Interviewer: How does a nanobody grip a surface where greasy side chains lie among charged ones and exposed backbone? Our target is a putative restriction endonuclease domain-containing protein from Tolypothrichaceae.

Target sequence: MSIEVADSSLKYDRQVKALAYAKSGIGDYWILDVNQRKLHVYRLPSPDGYQSETILSEDVTISPLPFADCAIALRELLRSAS

Starting nanobody: QVQLVESGGGLVQAGGSLRLSCAASGSTLTILLEGWYRQAPGKQRELVATITINGRINYADSVKGRFTISRDNAKNTVYLQMNSLKPEDTAVYYCRHIYAGYYSLPSYWGQGTQVTVSS

Predicted starting complex, target first:
């Protein structure tokens, strides 16, 4: 698993690092974007990149169902990382 | 099962120092956040100090310059060094972890340790 905290490098983290980690077989790659206040979860690595991306929000009403209970913890994490 | 055990609380006179410890066990998940929170009687629980996975440290304004959070990775323990203590620092102090789960961000709290600062 690899986790990055991004405040100004999200495009580089998504485009360059995600491909490199997927090629290396890193199972999960997470980007905590403190500016947009989102958590990007990349899964299912392949030679062509990650085959899945899930974006979690501190707003529970727009979080995907598998992560529905994450909003409160994500809000605290975003507060502390920014 | 994750367990967080706080220690180091007690009674101290104003101007004194205490060092709190939080020993964690029971998880192989990646830690995203470790921190100290406190709750005085009749008040809401408030953030005191946190360390996030990128090493960023955050303090409440009321404790900046007096409190220091640190981590000993070999012992899986987080510390809070509290200097220049004031009566308003009197509270139950709680340790907290947030982990990276598969479908969740599991959050755990310790049982708390009482800190009492007499004038």
């Amino acid at each position: 698993m690899s986790i990055e905290v991004a405040d100004s490098s999200l495009k580089y983290d998504r485009q360059v690092k995600a491909l490199a980690y997927a090629k290396s077989g890193i199972g999960d790659y997470w980007i905590l974007d403190v500016n947009q206040r989102k958590l990007h979860v990349y899964r299912l690595p392949s030679p062509d990149g990650y085959q899945s991306e899930t974006i979690l929000s501190e707003d529970v009403t727009i979080s995907p169902l598998p992560f529905a209970d994450c909003a409160i913890a994500l809000r605290e994490l975003l507060r502390s990382a920014s | 099962q994750v367990q967080l055990v706080e220690s180091g609380g007690g009674l101290v006179q104003a101007g004194g120092s205490l060092r709190l410890s939080c020993a964690a066990s029971g998880s192989t998940l990646t830690i995203l956040l470790e921190g100290w929170y406190r709750q005085a009687p009749g008040k809401q629980r408030e953030l005191v100090a946190t360390i996030t996975i990128n090493g960023r440290i955050n303090y409440a304004d009321s404790v900046k310059g007096r409190f220091t959070i640190s981590r000993d990775n070999a012992k899986n323990t987080v510390y809070l060094q509290m200097n220049s203590l004031k009566p308003e620092d009197t509270a139950v102090y709680y340790c907290r972890h947030i982990y990276a789960g598969y479908y969740s961000l599991p959050s755990y709290w310790g049982q708390g340790t009482q800190v009492t600062v007499s004038s």

Designer: It has to cover the greasy parts while giving polar groups partners. Every structure and outcome here is predicted by a model, not measured. Numbering runs sequentially along each chain, without an antibody scheme. Mutated residues are the binder's, and the residues they contact are the target's.

Interviewer: What happens with T52I and Y103N?

Designer: T52 in CDR2 rests against S80 and A81, and Y103 in CDR3 against F67. The variant comes out ahead in the prediction and becomes the baseline. I52 additionally reaches L77, while N103 hydrogen-bonds to R43 and touches P66. Extra nonpolar contact, the new bond or both may outweigh binder R56 losing S82.

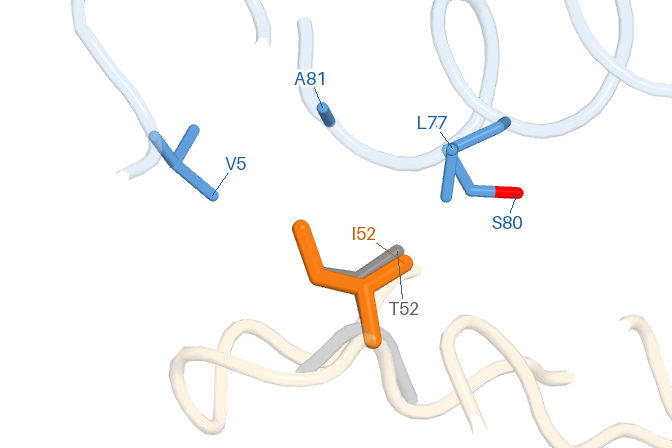
T52I near target L77, S80 and A81, with the old side chain gray, the new one orange and target residues blue. Throughout, dashed lines are the polar contacts of just the one model drawn; the description keeps to bonds found in a majority of the models.

Interviewer: And R56N with Y102S?

Designer: R56 in CDR2 bonds to the backbone of A81. Y102 in CDR3 leans on R43 and bonds to it through its own backbone. The predicted effect is strongly negative, and no reliable pose emerges. Serine could still offer that backbone bond, so the missing ring may matter, but the mutations aren't separated.

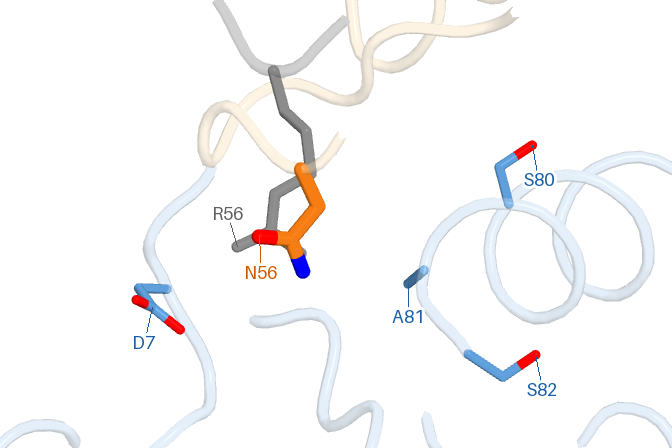
R56N near target S80, A81 and S82.

Interviewer: How about N58Y and R96P?

Designer: N58 in CDR2 grazes R79 and S80, while R96 in CDR3 lies against E76. This is expected to be a much weaker binder, with no dependable placement. Proline removes a positive charge beside an acid and may distort the base of the loop, though tyrosine's bulk could also interfere.

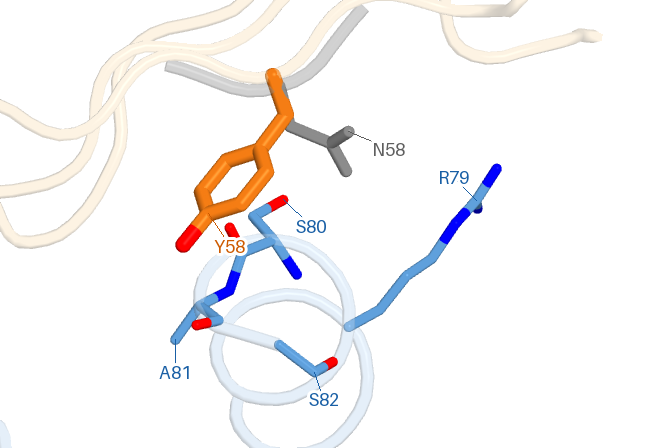
N58Y near target R79, S80 and A81.

Interviewer: R56D with I98T?

Designer: R56 has its bond to A81, and I98 in CDR3 covers A73 and E76 on the target's helix. The pair falls far behind in the prediction, and its pose is uncertain. Threonine offers the helix less nonpolar surface, and aspartate may be unwelcome near the target's acidic C-terminus.

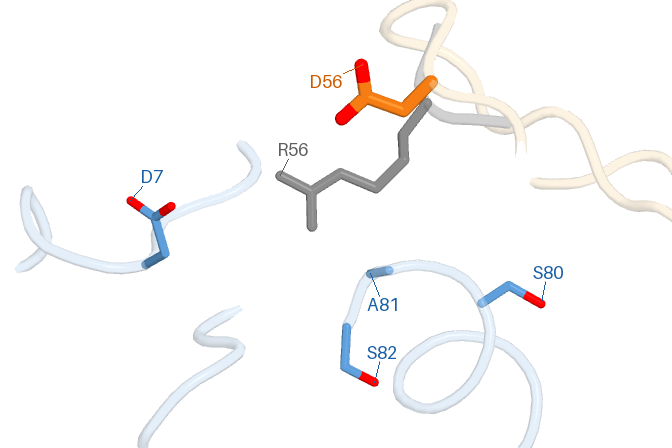
R56D near target D7, A81 and S82.

Interviewer: What about L32V and L105Q?

Designer: Binder L32 in CDR1 touches I3 and L77. L105 in CDR3 nestles among W30, L39, C70, A73 and L74. The predicted effect is sharply negative, leaving no trustworthy pose. Glutamine probably pays to bury its amide in that greasy patch, and valine shortens another hydrophobic contact.

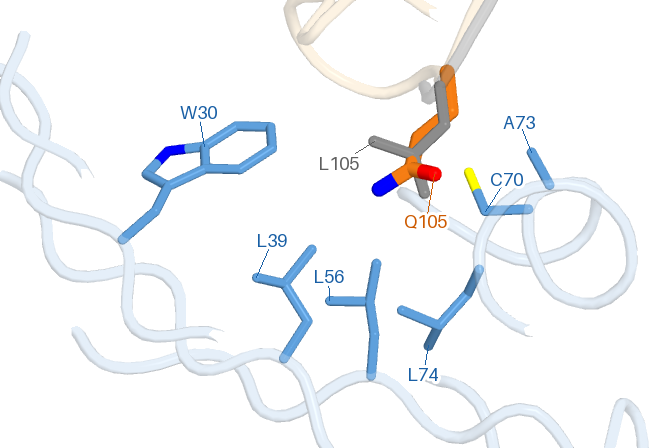
L105Q among target W30, L39, A73 and L74.

Interviewer: Take T30A and G101P.

Designer: T30 in CDR1 touches M1, and G101 in CDR3 skims W30 and R43. A far weaker binder is expected, and the model can't settle on a complex. Such light contacts explain little, but proline may forbid a loop shape that glycine allows.

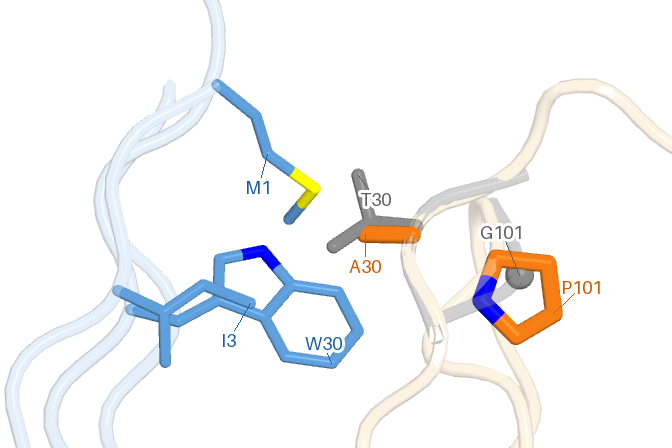
T30A and G101P near target M1, I3 and W30.

Interviewer: T50N with S104G?

Designer: T50 in CDR2 hydrogen-bonds to S80, and S104 in CDR3 brushes W30, F67 and C70. The prediction is about level, so the baseline stays. N50 keeps the S80 bond and G104 remains peripheral. Binder R56 and N58 gain bonds to the backbone of the target's tail, perhaps offsetting the loss of N103's bond to R43.

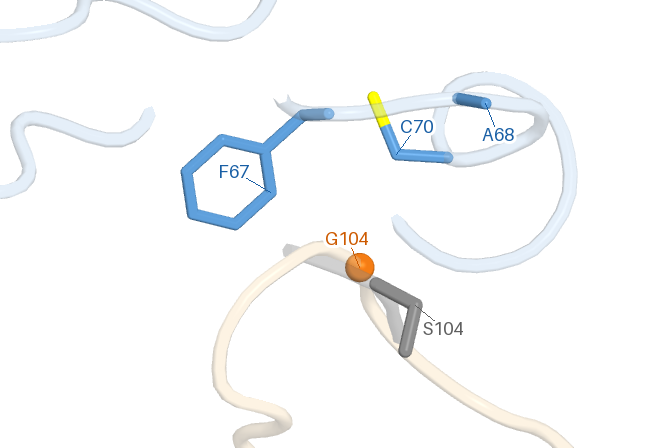
S104G near target F67, A68 and C70.

Interviewer: What do L33R and R56F do?

Designer: L33 in CDR1 lies against E76 and L77, and R56 still bonds to A81. This variant is expected to be a stronger binder, and both mutations carry forward. R33 forms a salt bridge with E76 and bonds to its backbone while retaining contact with L77. F56 finds no lasting partner. Arginine plausibly suits a spot that is part acid, part grease, though other contacts move too: binder N54 gains a bond to I3's backbone, and T50 loses its bond to S80.

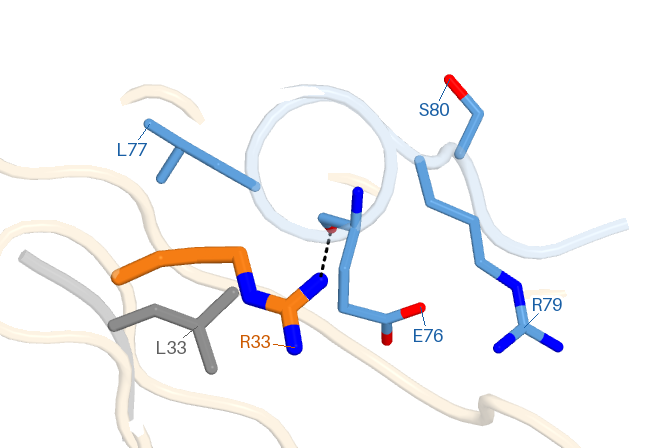
L33R near target E76, L77 and R79.

Interviewer: And L32Y with N103D?

Designer: Binder L32 now touches I3, W30 and L77, while N103 bonds to R43 and meets P66. The variant comes out far behind, with no credible predicted pose. Aspartate might seem a natural partner for R43, but tyrosine may crowd the hydrophobic patch, and either could be responsible.

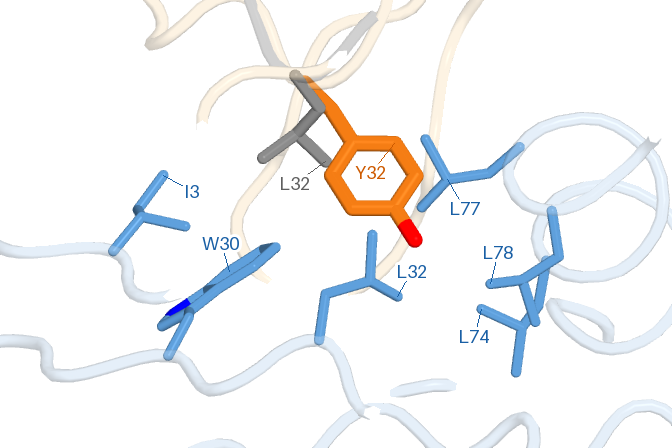
L32Y near target I3, W30 and L77.

Interviewer: I53P with Y59W?

Designer: Both are in CDR2, where I53 contacts I3 and Y59 only grazes A81. The predicted effect is heavily negative, and the binding arrangement is unresolved. Proline may bend the loop away from the target's first strand, although tryptophan's contribution is unknown.

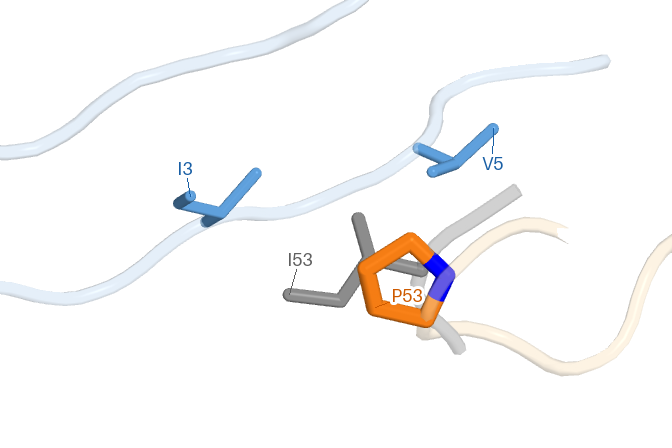
I53P near target I3 and V5.

Interviewer: What of I53L and F56N?

Designer: I53 sits on I3, and F56 has no consistent contact. The predicted effect is positive, making this the baseline. L53 spans I3 and V5, and binder N54 trades its bond to I3 for contact with V5. Leucine, branching farther out, may fit this strand better. N56 stays unengaged, and its acceptance here casts suspicion on Y102S in the earlier pairing, though the background differs.

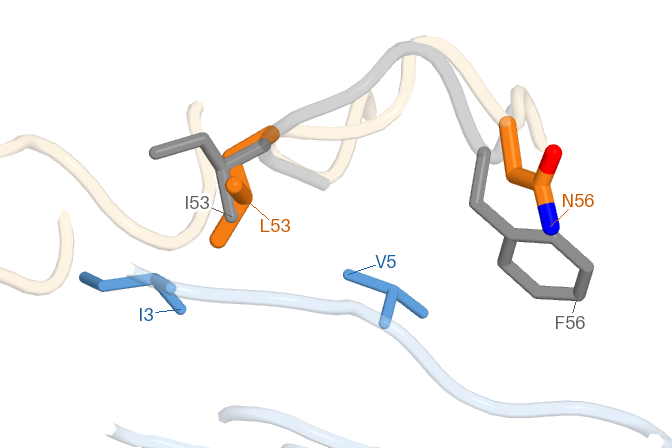
I53L and F56N, with target I3 and V5.

Interviewer: Suppose L53I and N103Y restore those starting residues.

Designer: L53 covers I3 and V5, and N103 engages R43 and P66. The variant lands far behind in the prediction. I53 reaches only I3, and Y103 keeps P66 but lacks the R43 bond. That suggests the wider strand contact, the bond or both are valuable.

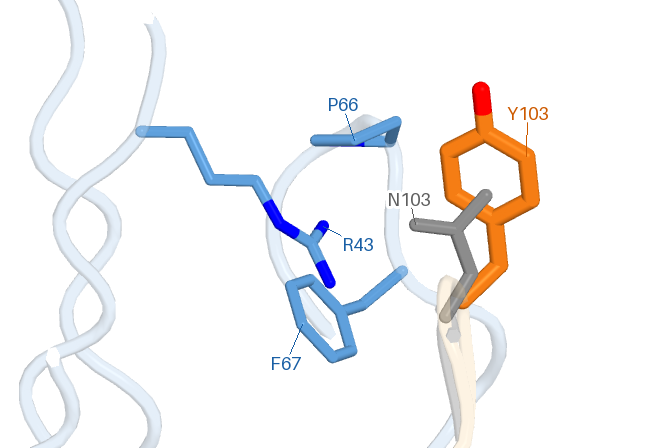
N103Y near target R43, P66 and F67.

Interviewer: R33A with Y59K?

Designer: R33 holds E76 and touches L77, while Y59 brushes A81. This is expected to be a much weaker binder. A33 hardly reaches L77 and S80, K59 has no stable contact, and the pose shifts, taking binder T30 and L32 off I3. Losing the salt bridge is a likely cause.

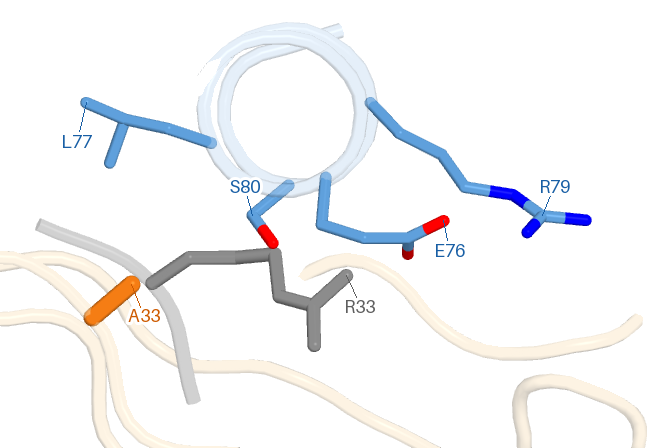
R33A near target E76, L77 and S80.

Interviewer: And R33N with Y59L?

Designer: The same contacts are at stake, with E76, L77 and A81. The prediction puts it far behind, without a convincing pose. Asparagine can hydrogen-bond but lacks arginine's reach and charge. Both variants also replace Y59, however, so that tyrosine could matter too.

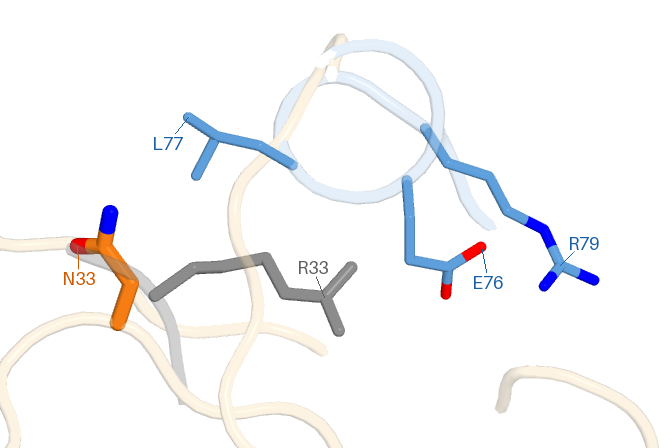
R33N near target E76, L77 and R79.

Interviewer: How do T30D and I98T fare?

Designer: T30 now rests on I3, and I98 on E76 and L77. Their predicted effect is strongly negative, with the pose left in doubt. Both add polarity against nonpolar surface. I98T has featured in an earlier setback, which implicates it without isolating it.

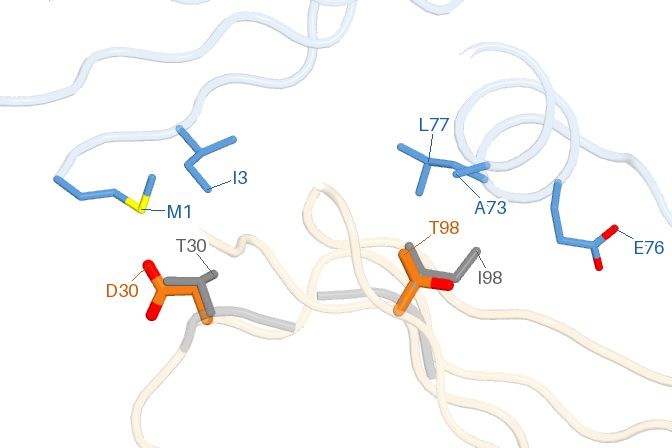
T30D and I98T near target I3, E76 and L77.

Interviewer: A100S with G101H?

Designer: In CDR3, A100 contacts M1 and W30, and G101 skims W30. A considerably weaker binder is expected. S100 keeps W30 but loses M1, H101 remains marginal, and binder R33 gains a bond to R79's backbone. Those small changes hardly explain the drop, though replacing glycine could strain the loop.

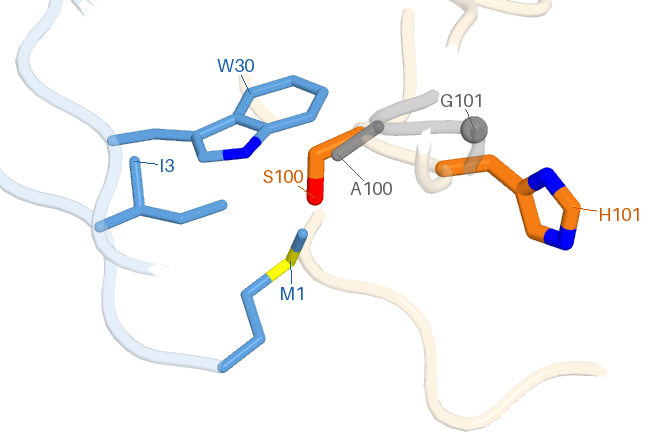
A100S and G101H near target M1, I3 and W30.

Interviewer: Which design is best overall?

Designer: The baseline carrying L33R, T52I, I53L, R56N and Y103N. It comes out far ahead of the start in the prediction, with a confidently modelled interface.

Final sequence: QVQLVESGGGLVQAGGSLRLSCAASGSTLTILREGWYRQAPGKQRELVATIILNGNINYADSVKGRFTISRDNAKNTVYLQMNSLKPEDTAVYYCRHIYAGYNSLPSYWGQGTQVTVSS

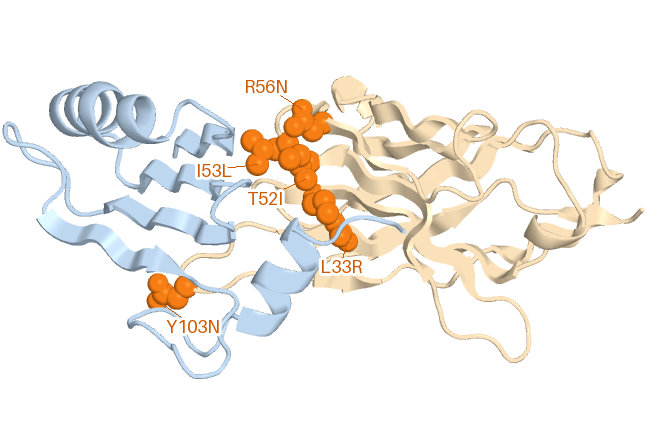
The final complex, with the target pale blue, the binder pale orange and side chains that differ from the start as orange spheres.

Interviewer: So what does this target want from a binder?

Designer: The predictions favor hydrophobic cover with well-placed polar partners, though paired mutations leave individual credit uncertain. Binder L105 fills the patch around target W30, L39 and L74, with A100 also on W30. Binder L32 and I98 cover L77, and L53 spans I3 and V5.

Target E76 draws salt bridges from binder R33 and R96 and a hydrogen bond from framework Y37. Target R43 takes bonds from N103 and the backbone of Y102, while binder L47, N58 and D61 hold the target's tail. Position 56 needs no steady contact, and N50 with G104 appears tolerated.

The predictions argue against polar replacements at the greasy contacts, resizing binder L32, shortening R33, replacing G101, and introducing proline into these loops.